Mutational analysis of a helical minibinder against a DUF4259 protein

The target was a DUF4259 domain-containing protein from Rheinheimera baltica. Its binding site was a strongly acidic surface of helices and loops, interspersed with a few nonpolar side chains.

Target sequence: MGAWSAEPFGNDTACDWASELEDSQGLSAVNKALQAVLECDDYIDADIGEEALAAVEVIAKLLGKGTQNDAYTEDVDAWVAAQTEQPDASVITNAKQVLKRLSSDESELMELWEDDDDFTDSLNLLAQQIS

Starting binder, 72 residues: MSIKELEELLAFLKAILKALFYFIKFLKKRDPKANAEIIQKLRKIKKRIMYIYRFVKFIYRRKVRRERRANQ

Structure prediction before any mutation:
């Protein structure tokens, strides 16, 4: 009912965001999702966090280092395969900062997953894949 | 409910979730051991409100899509 795993596309928010990605040009939807996190002050709501994690997974996939490959990522995988634009250094830097912020005490997602290491493991794997 | 009313309900539910986030944070900073039981109850309440929020958002997104199709 909304989230079934700690994976980037393990929730309804990320899967709905995928439609926005498919309707957009280049990396505009990815950059928008990252900026939404970076522009938060001291509270990062779960929806913003879930979209940003989906965006980081898209970056990892564009680098050939995605972390999730299943039925939930089929449309995103097709979109990635059709792209010629690669994330530049500034996009990768922003994604790393997003992962830092989502693991902090400002993050509603971190609060919601606090008793379950699966979320921290997902963040760490993403950080590894875009490093 | 209209699209505008659903948007208002979503904003209201987000405000509640945000208030719970800060209240839980306050309780943890004051005394995490003494407040452990109430923190866990508040987290359960927050998770139920999150389910309601996501359900309302699903209804909202379907209604927006229907109105886009009706306007074409």
């Amino acid at each position: 009912m909304g989230a079934w795993s700690a994976e980037p596309f393990g929730n309804d928010t990320a899967c709905d965001w995928a439609s926005e990605l498919e309707d957009s040009q280049g990396l505009s939807a990815v950059n928008k999702a990252l900026q939404a996190v970076l522009e938060c002050d001291d509270y990062i709501d779960a929806d913003i966090g879930e979209e940003a994690l989906a965006a980081v997974e898209v970056i990892a996939k564009l680098l050939g280092k995605g972390t999730q490959n299943d039925a939930y990522t089929e449309d995103v995988d097709a979109w990635v395969a059709a792209q010629t634009e690669q994330p530049d250094a500034s996009v990768i830097t922003n994604a790393k900062q997003v992962l830092k912020r989502l693991s902090s005490d400002e993050s509603e997602l971190m609060e919601l997953w606090e008793d379950d290491d699966d979320f921290t493991d997902s963040l760490n794997l993403l950080a590894q894949q875009i490093s | 409910m209209s699209i505008k009313e659903l948007e208002e309900l979503l904003a209201f539910l987000k405000a509640i979730l945000k208030a719970l986030f800060y209240f839980i944070k306050f309780l943890k900073k004051r005394d995490p051991k003494a407040n452990a039981e109430i923190i866990q109850k508040l987290r359960k309440i927050k998770k139920r409100i999150m389910y309601i929020y996501r359900f309302v958002k699903f209804i909202y997104r379907r209604k927006v899509r229907r109105e886009r199709r009706a306007n074409q």

The binder faced this site with two helices rich in lysine and arginine. All structures and binding outcomes were computational estimates, and none was measured. Residues belong to the binder unless marked as the target's, and the parent sequence is the best design up to that point.

1. With I24V/K25I/R43Q, the binder was predicted to hold the target far less firmly. K25 on helix 1 had formed a salt bridge with target D105, while R43 on helix 2 had engaged target D115 and the backbone of target E111. No reliable complex emerged, possibly because two complementary charges were removed.

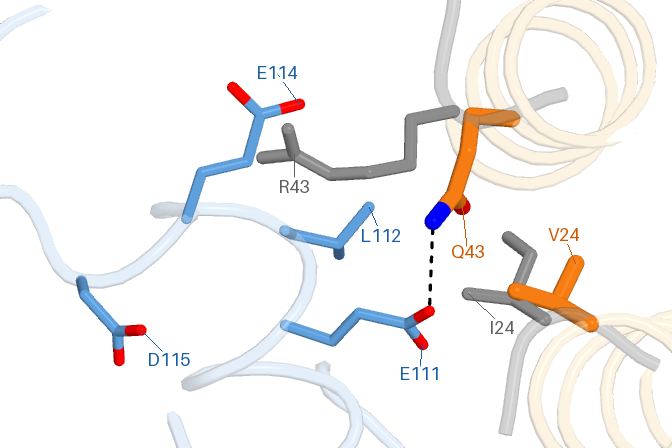
R43Q and I24V (old side chains gray, new orange) near target E111, L112, E114 and D115 (blue). Here and below, any dashes link polar atoms that lie close in one sampled model; a bond that most other predictions lack is treated as absent in the text.

2. When K18A/F21V/K28H was applied, predicted binding fell sharply. K18 and F21 had rested against target Y43, F21 had also covered target E106, S107, E108 and E111, and K28 had paired with target E114. The shorter replacements probably could not span this surface, and the binder's placement became uncertain.

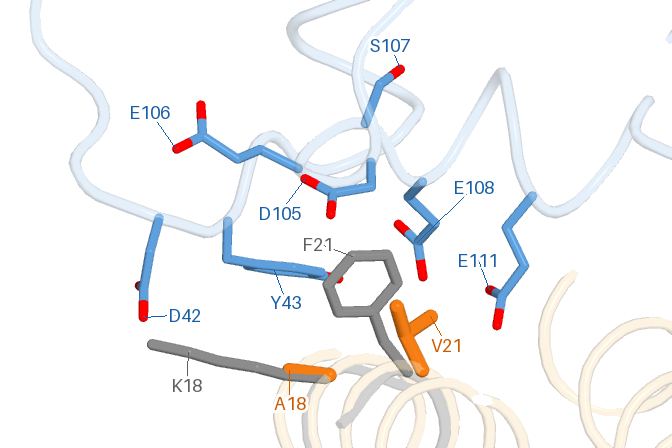
F21V and K18A, overlaid on the parent pose, with target Y43, E106 and E111.

3. The K18V/F21S/R61Y variant was predicted to lose much of its affinity. It again shrank both side chains lying on target Y43, and it removed the charge paired with target D16. No dependable pose was available to distinguish these effects.

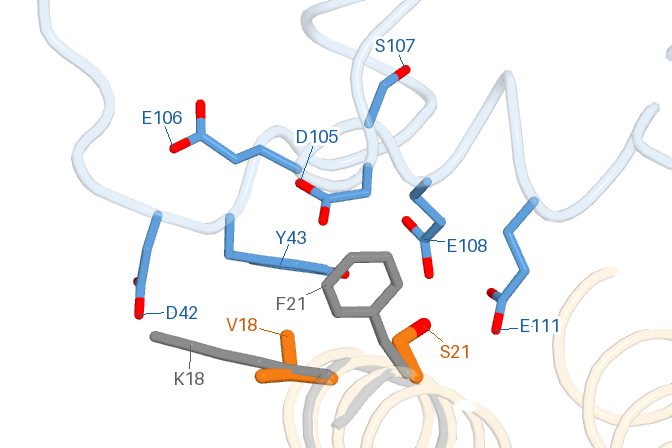
F21S and K18V, overlaid on the parent pose, with target Y43, E106 and E111.

4. With Y53W, the modelled binder held the target less firmly. Tryptophan on helix 2 still lay against target D47 but lacked the tyrosine's hydrogen bond to it. R43 also lost its backbone hydrogen bond and exchanged target D115 for target E114.

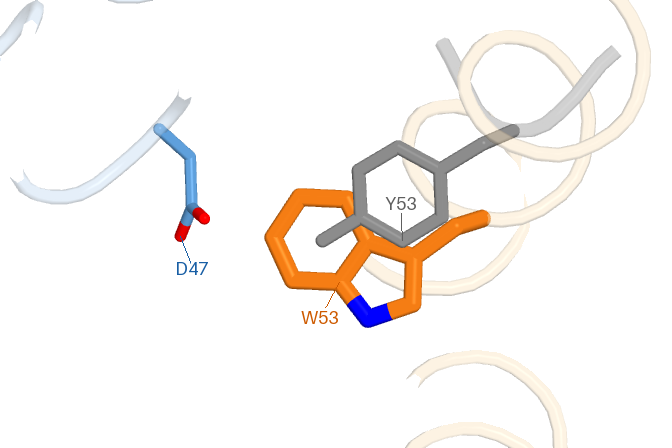
Y53W beside target D47.

5. When Y53L was applied, computed binding went down. Leucine only grazed target D47, and R43 again lost its backbone hydrogen bond. Both replacements of Y53 thus suggested a benefit from tyrosine in this parent, either direct or through positioning of helix 2.

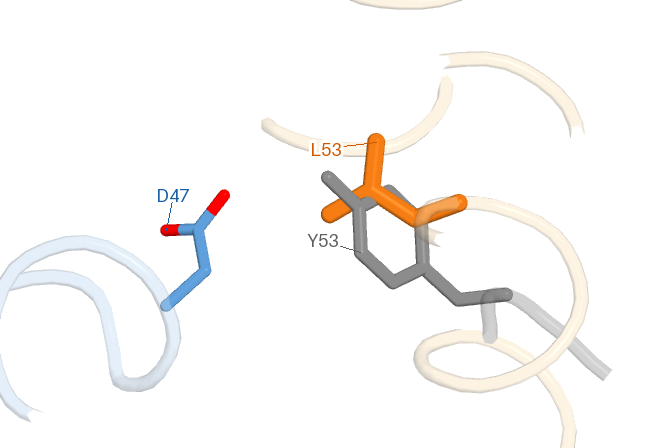
Y53L beside target D47.

6. The L17R/K47R/M50Y variant was predicted to gain affinity and became the parent sequence. L17 and M50 had scarcely reached the target. R17 on helix 1 now bridged target D47 and E108, while Y50 on helix 2 lay against target A46 and L112 and hydrogen-bonded to target E50. R47 kept the lysine's contact with target L112 and added a hydrogen bond to its backbone, packing against target W113 and a salt bridge to target D115. All three offered hydrogen-bond donors to an acceptor-rich surface, but none was tested alone.

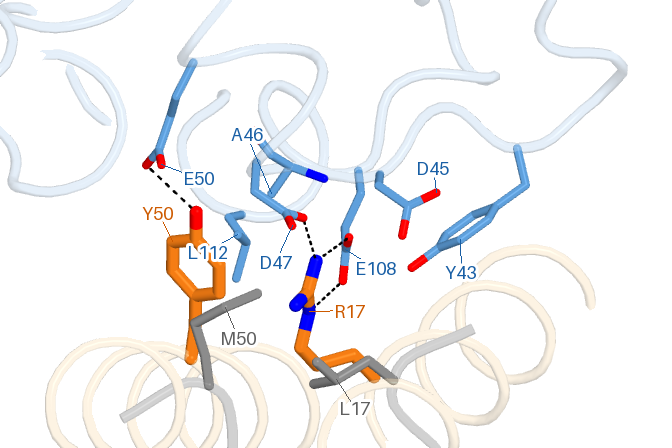
M50Y and L17R with target A46, D47, E50, E108 and L112.

7. With F21L/R43K/F58E, the binder was expected to hold the target far less firmly. The F21 ring was lost, as was the R43 guanidinium that now engaged target E111 and E114. F58 had made no lasting contact, although glutamate added negative charge to a binder facing an acidic site. The complex could not be modelled reliably.

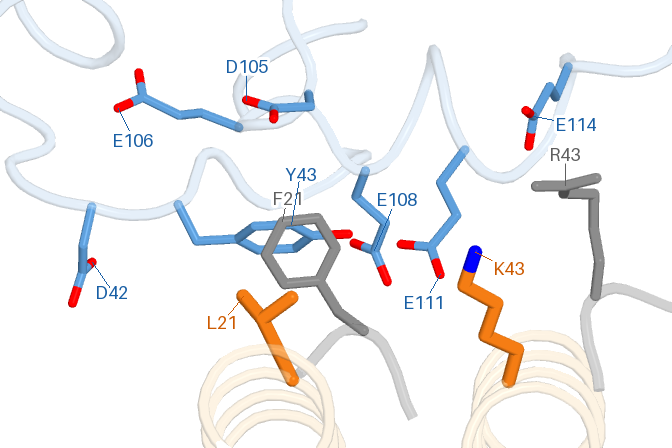
F21L and R43K with target Y43, E106, E111 and E114.

8. When F21M alone was applied, predicted binding dropped steeply. Methionine still touched target Y43 and E106 but no longer target E108 or E111, and neighboring R17 and I24 also lost contacts. A flexible nonpolar chain apparently could not replace the broad, rigid ring.

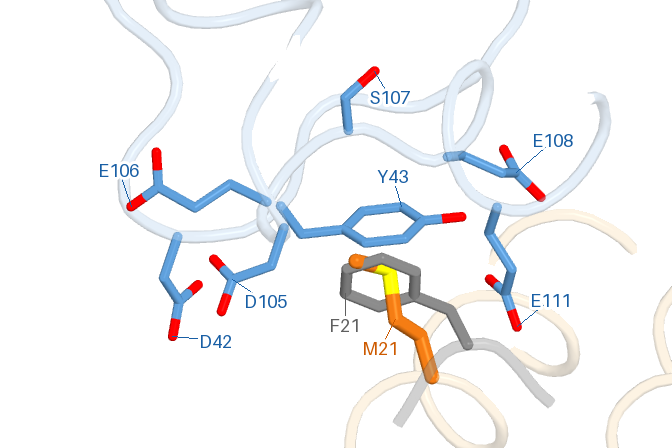
F21M with target Y43, E106, E108 and E111.

9. The K14W/Y22A/R43H variant suffered a large predicted loss of affinity. K14 had formed salt bridges with target D45 and D47, Y22 had hydrogen-bonded to target D42, and R43 had held target E111 and E114. With all three carboxylate partners replaced, no convincing binding mode remained.

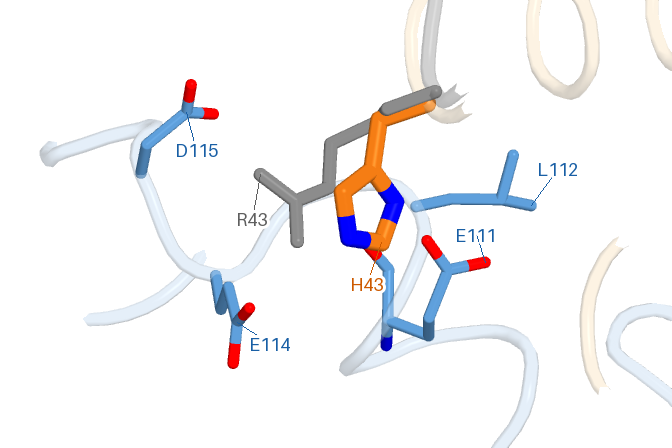
R43H, overlaid on the parent pose, with target E111, L112, E114 and D115.

10. With Y51V, the modelled binder held the target about as firmly. Valine gave up the tyrosine's contacts with target W4 and W113, suggesting that this aromatic packing on helix 2 contributed little. The mutation was not retained.

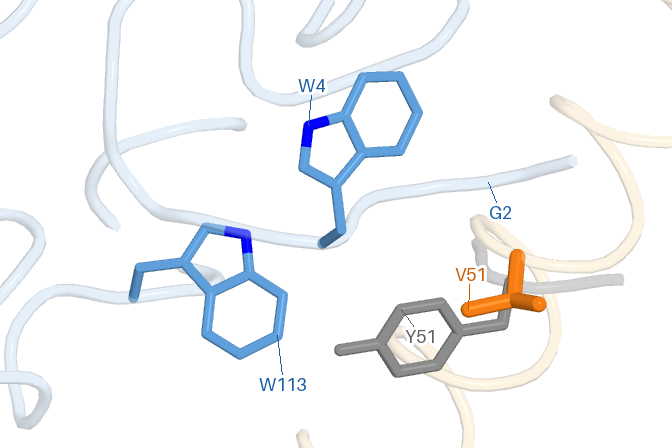
Y51V with target G2, W4 and W113.

11. When R17S/K25V/R61Y was applied, computed binding fell markedly. S17 hydrogen-bonded to target E108 in place of the arginine's salt bridges, and Y61 touched target D16 without pairing charges. V25 lost the lysine's marginal contacts. Removing three positive charges was a plausible cause.

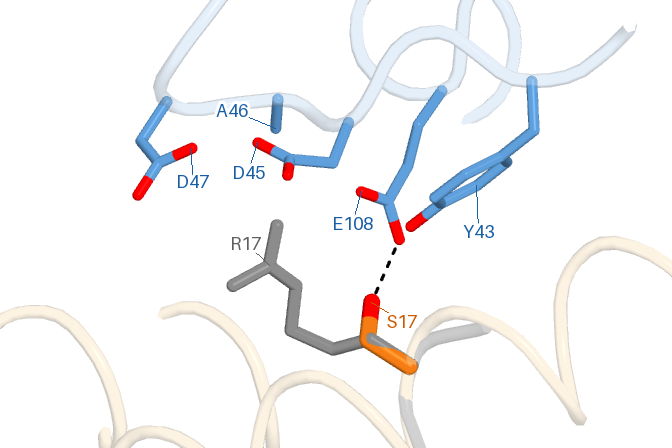
R17S with target D45, D47 and E108.

12. The F21M/K25R/Q40F variant was predicted to lose substantial affinity. R25 gained a salt bridge and a backbone hydrogen bond with target D42, but M21 missed target E111 and F40 lost the glutamine's hydrogen bond to target D115. Given variant 8, F21M may have sufficed for the decline.

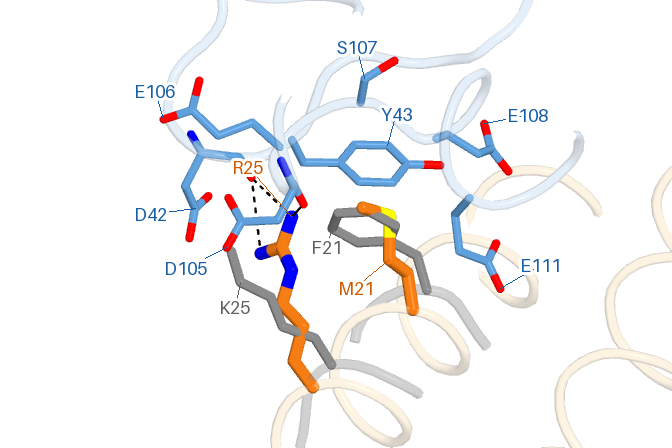
F21M and K25R with target D42, Y43, E106 and E111.

13. With Y22I/K25L/R43F, the binder was predicted to hold the target less firmly. I22 lost the hydrogen bond to target D42, and position 25 remained peripheral. F43 traded the arginine's polar bonds for packing against target E111, L112 and E114, which may have partly compensated.

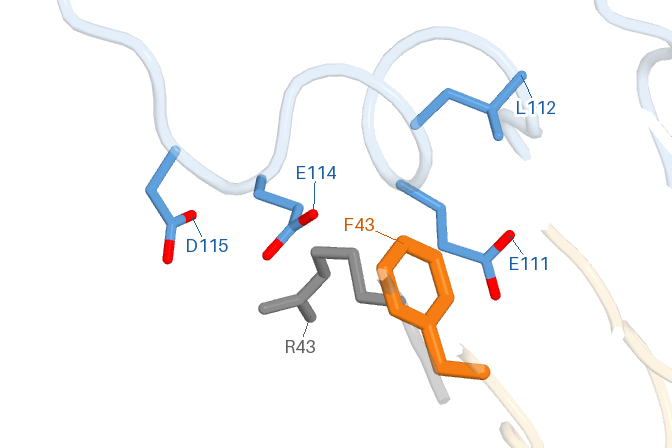
R43F with target E111, L112, E114 and D115.

14. When K46L was applied, predicted binding went up, and this variant became the parent sequence. Leucine on helix 2 kept the contact with target L112 but surrendered salt bridges to target E108 and E111. K28 and R43 gained contacts with target E111, while Y53 lost its hydrogen bond to target D47. A nonpolar neighbor may have suited target L112 better than a charge that is costly to desolvate.

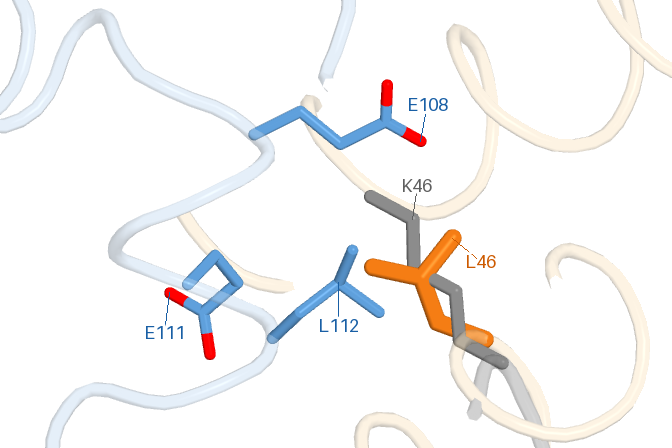
K46L with target E108, E111 and L112.

15. The K25Y/R43N/L46R variant lost much of the new parent's computed affinity. Y25 touched target D105 without the lysine's salt bridge, N43 fell short of target E111 and E114, and R46 lay against target E111 instead of target L112. The charge restored at position 46 formed no salt bridge.

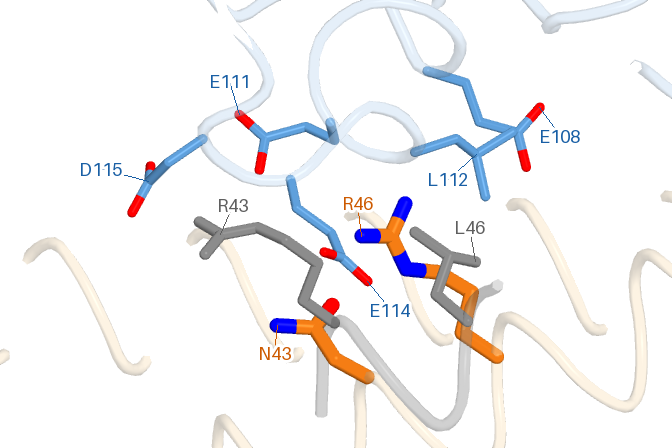
R43N and L46R with target E111, L112 and E114.

16. With L42A, the binder was expected to hold the target about as firmly. Neither side chain at this helix 2 position engaged the target persistently, and contact changes elsewhere had little net effect. The parent sequence was kept.

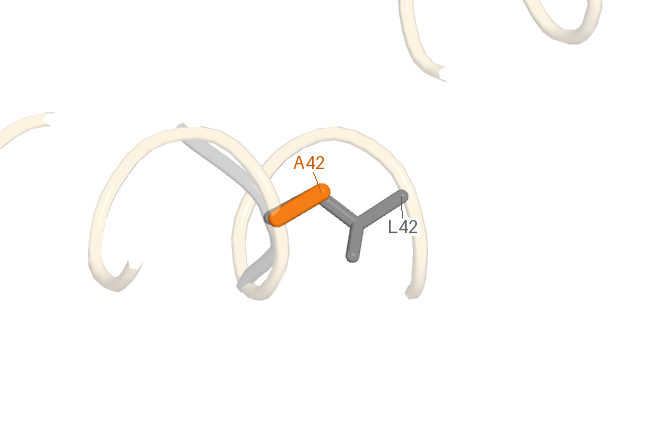
L42A, with no target residue near enough to draw.

17. When I24V/R43H/R65K was applied, modelled binding went down sharply. V24 still touched target E111, and K65 lost only a glancing contact with target D16. H43 preserved the hydrogen bond to the backbone of target E111 but not the salt bridges, suggesting that largely neutral histidine was a poor substitute. Salt bridges from K14 and K25 were also lost.

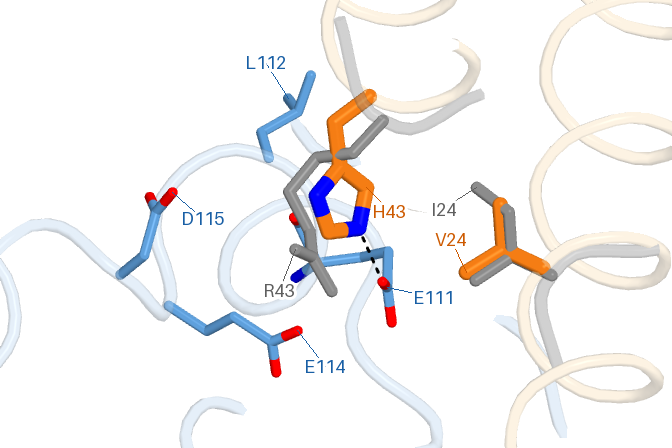
R43H and I24V with target E111, L112 and E114.

18. The I52S variant was predicted to keep roughly the parent's affinity and was not adopted. Neither isoleucine nor serine at this helix 2 position made stable target contact, consistent with its tolerance of a polar residue.

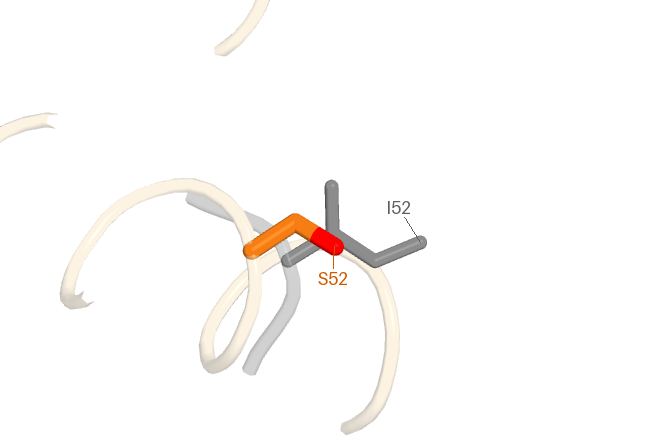
I52S, with no target residue near enough to draw.

19. With K25A/K28L/R43Q, the binder was predicted to hold the target far less firmly. Neutral residues replaced the partners of target D105, E111 and E114, probably weakening attraction along that acidic stretch. The binder could no longer be placed with confidence.

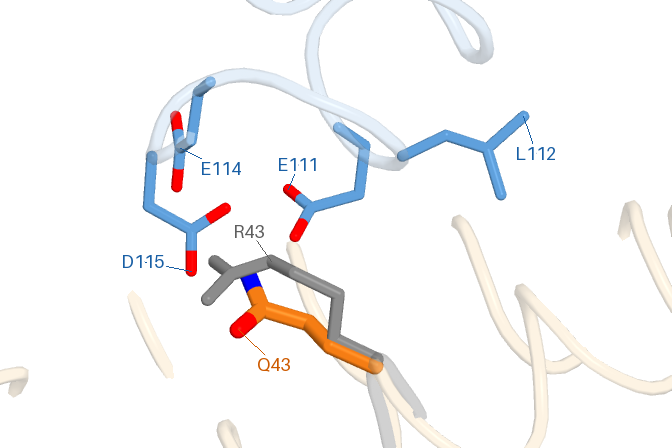
R43Q, overlaid on the parent pose, with target E111, L112, E114 and D115.

The best design was variant 14, carrying L17R/K46L/K47R/M50Y. It was predicted to bind far better than the starting binder, with a confidently modelled interface.

Final sequence: MSIKELEELLAFLKAIRKALFYFIKFLKKRDPKANAEIIQKLRKILRRIYYIYRFVKFIYRRKVRRERRANQ

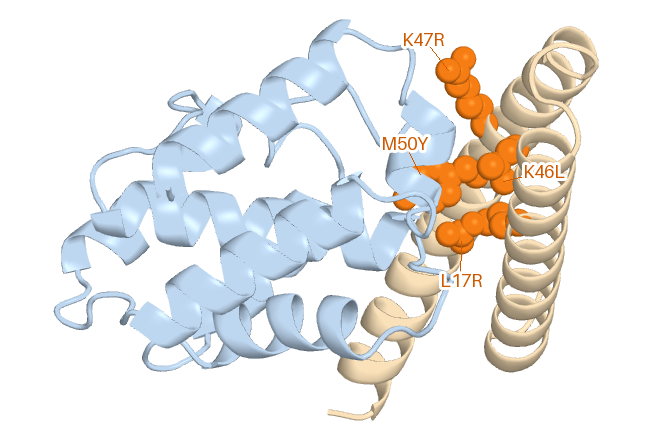
The final complex, with the target pale blue, the binder pale orange and mutated side chains as orange spheres.

Overall, the predictions favored basic side chains arranged around a few aromatic and nonpolar contacts. On helix 1, the clearest requirement was the F21 ring, spanning target Y43 and the surface from target E106 to E111. Around it, K14, R17, K25 and K28 paired with carboxylates and Y22 hydrogen-bonded to target D42. On helix 2, R43 and R47 combined salt bridges with backbone hydrogen bonds, Y50 combined packing with a hydrogen bond, and R54 and R61 paired with target E50 and D16, respectively. Support for these polar positions came from combined mutations or modelled contacts alone.

More charge was not always favored, since leucine outperformed lysine at position 46 beside target L112. Positions 42, 51 and 52 tolerated the smaller residues tried. The predictions argued against replacing F21, exchanging Y53 for leucine or tryptophan, or neutralizing several interface charges together. They also favored keeping R43, as every variant lacking it fared worse, although each carried other mutations.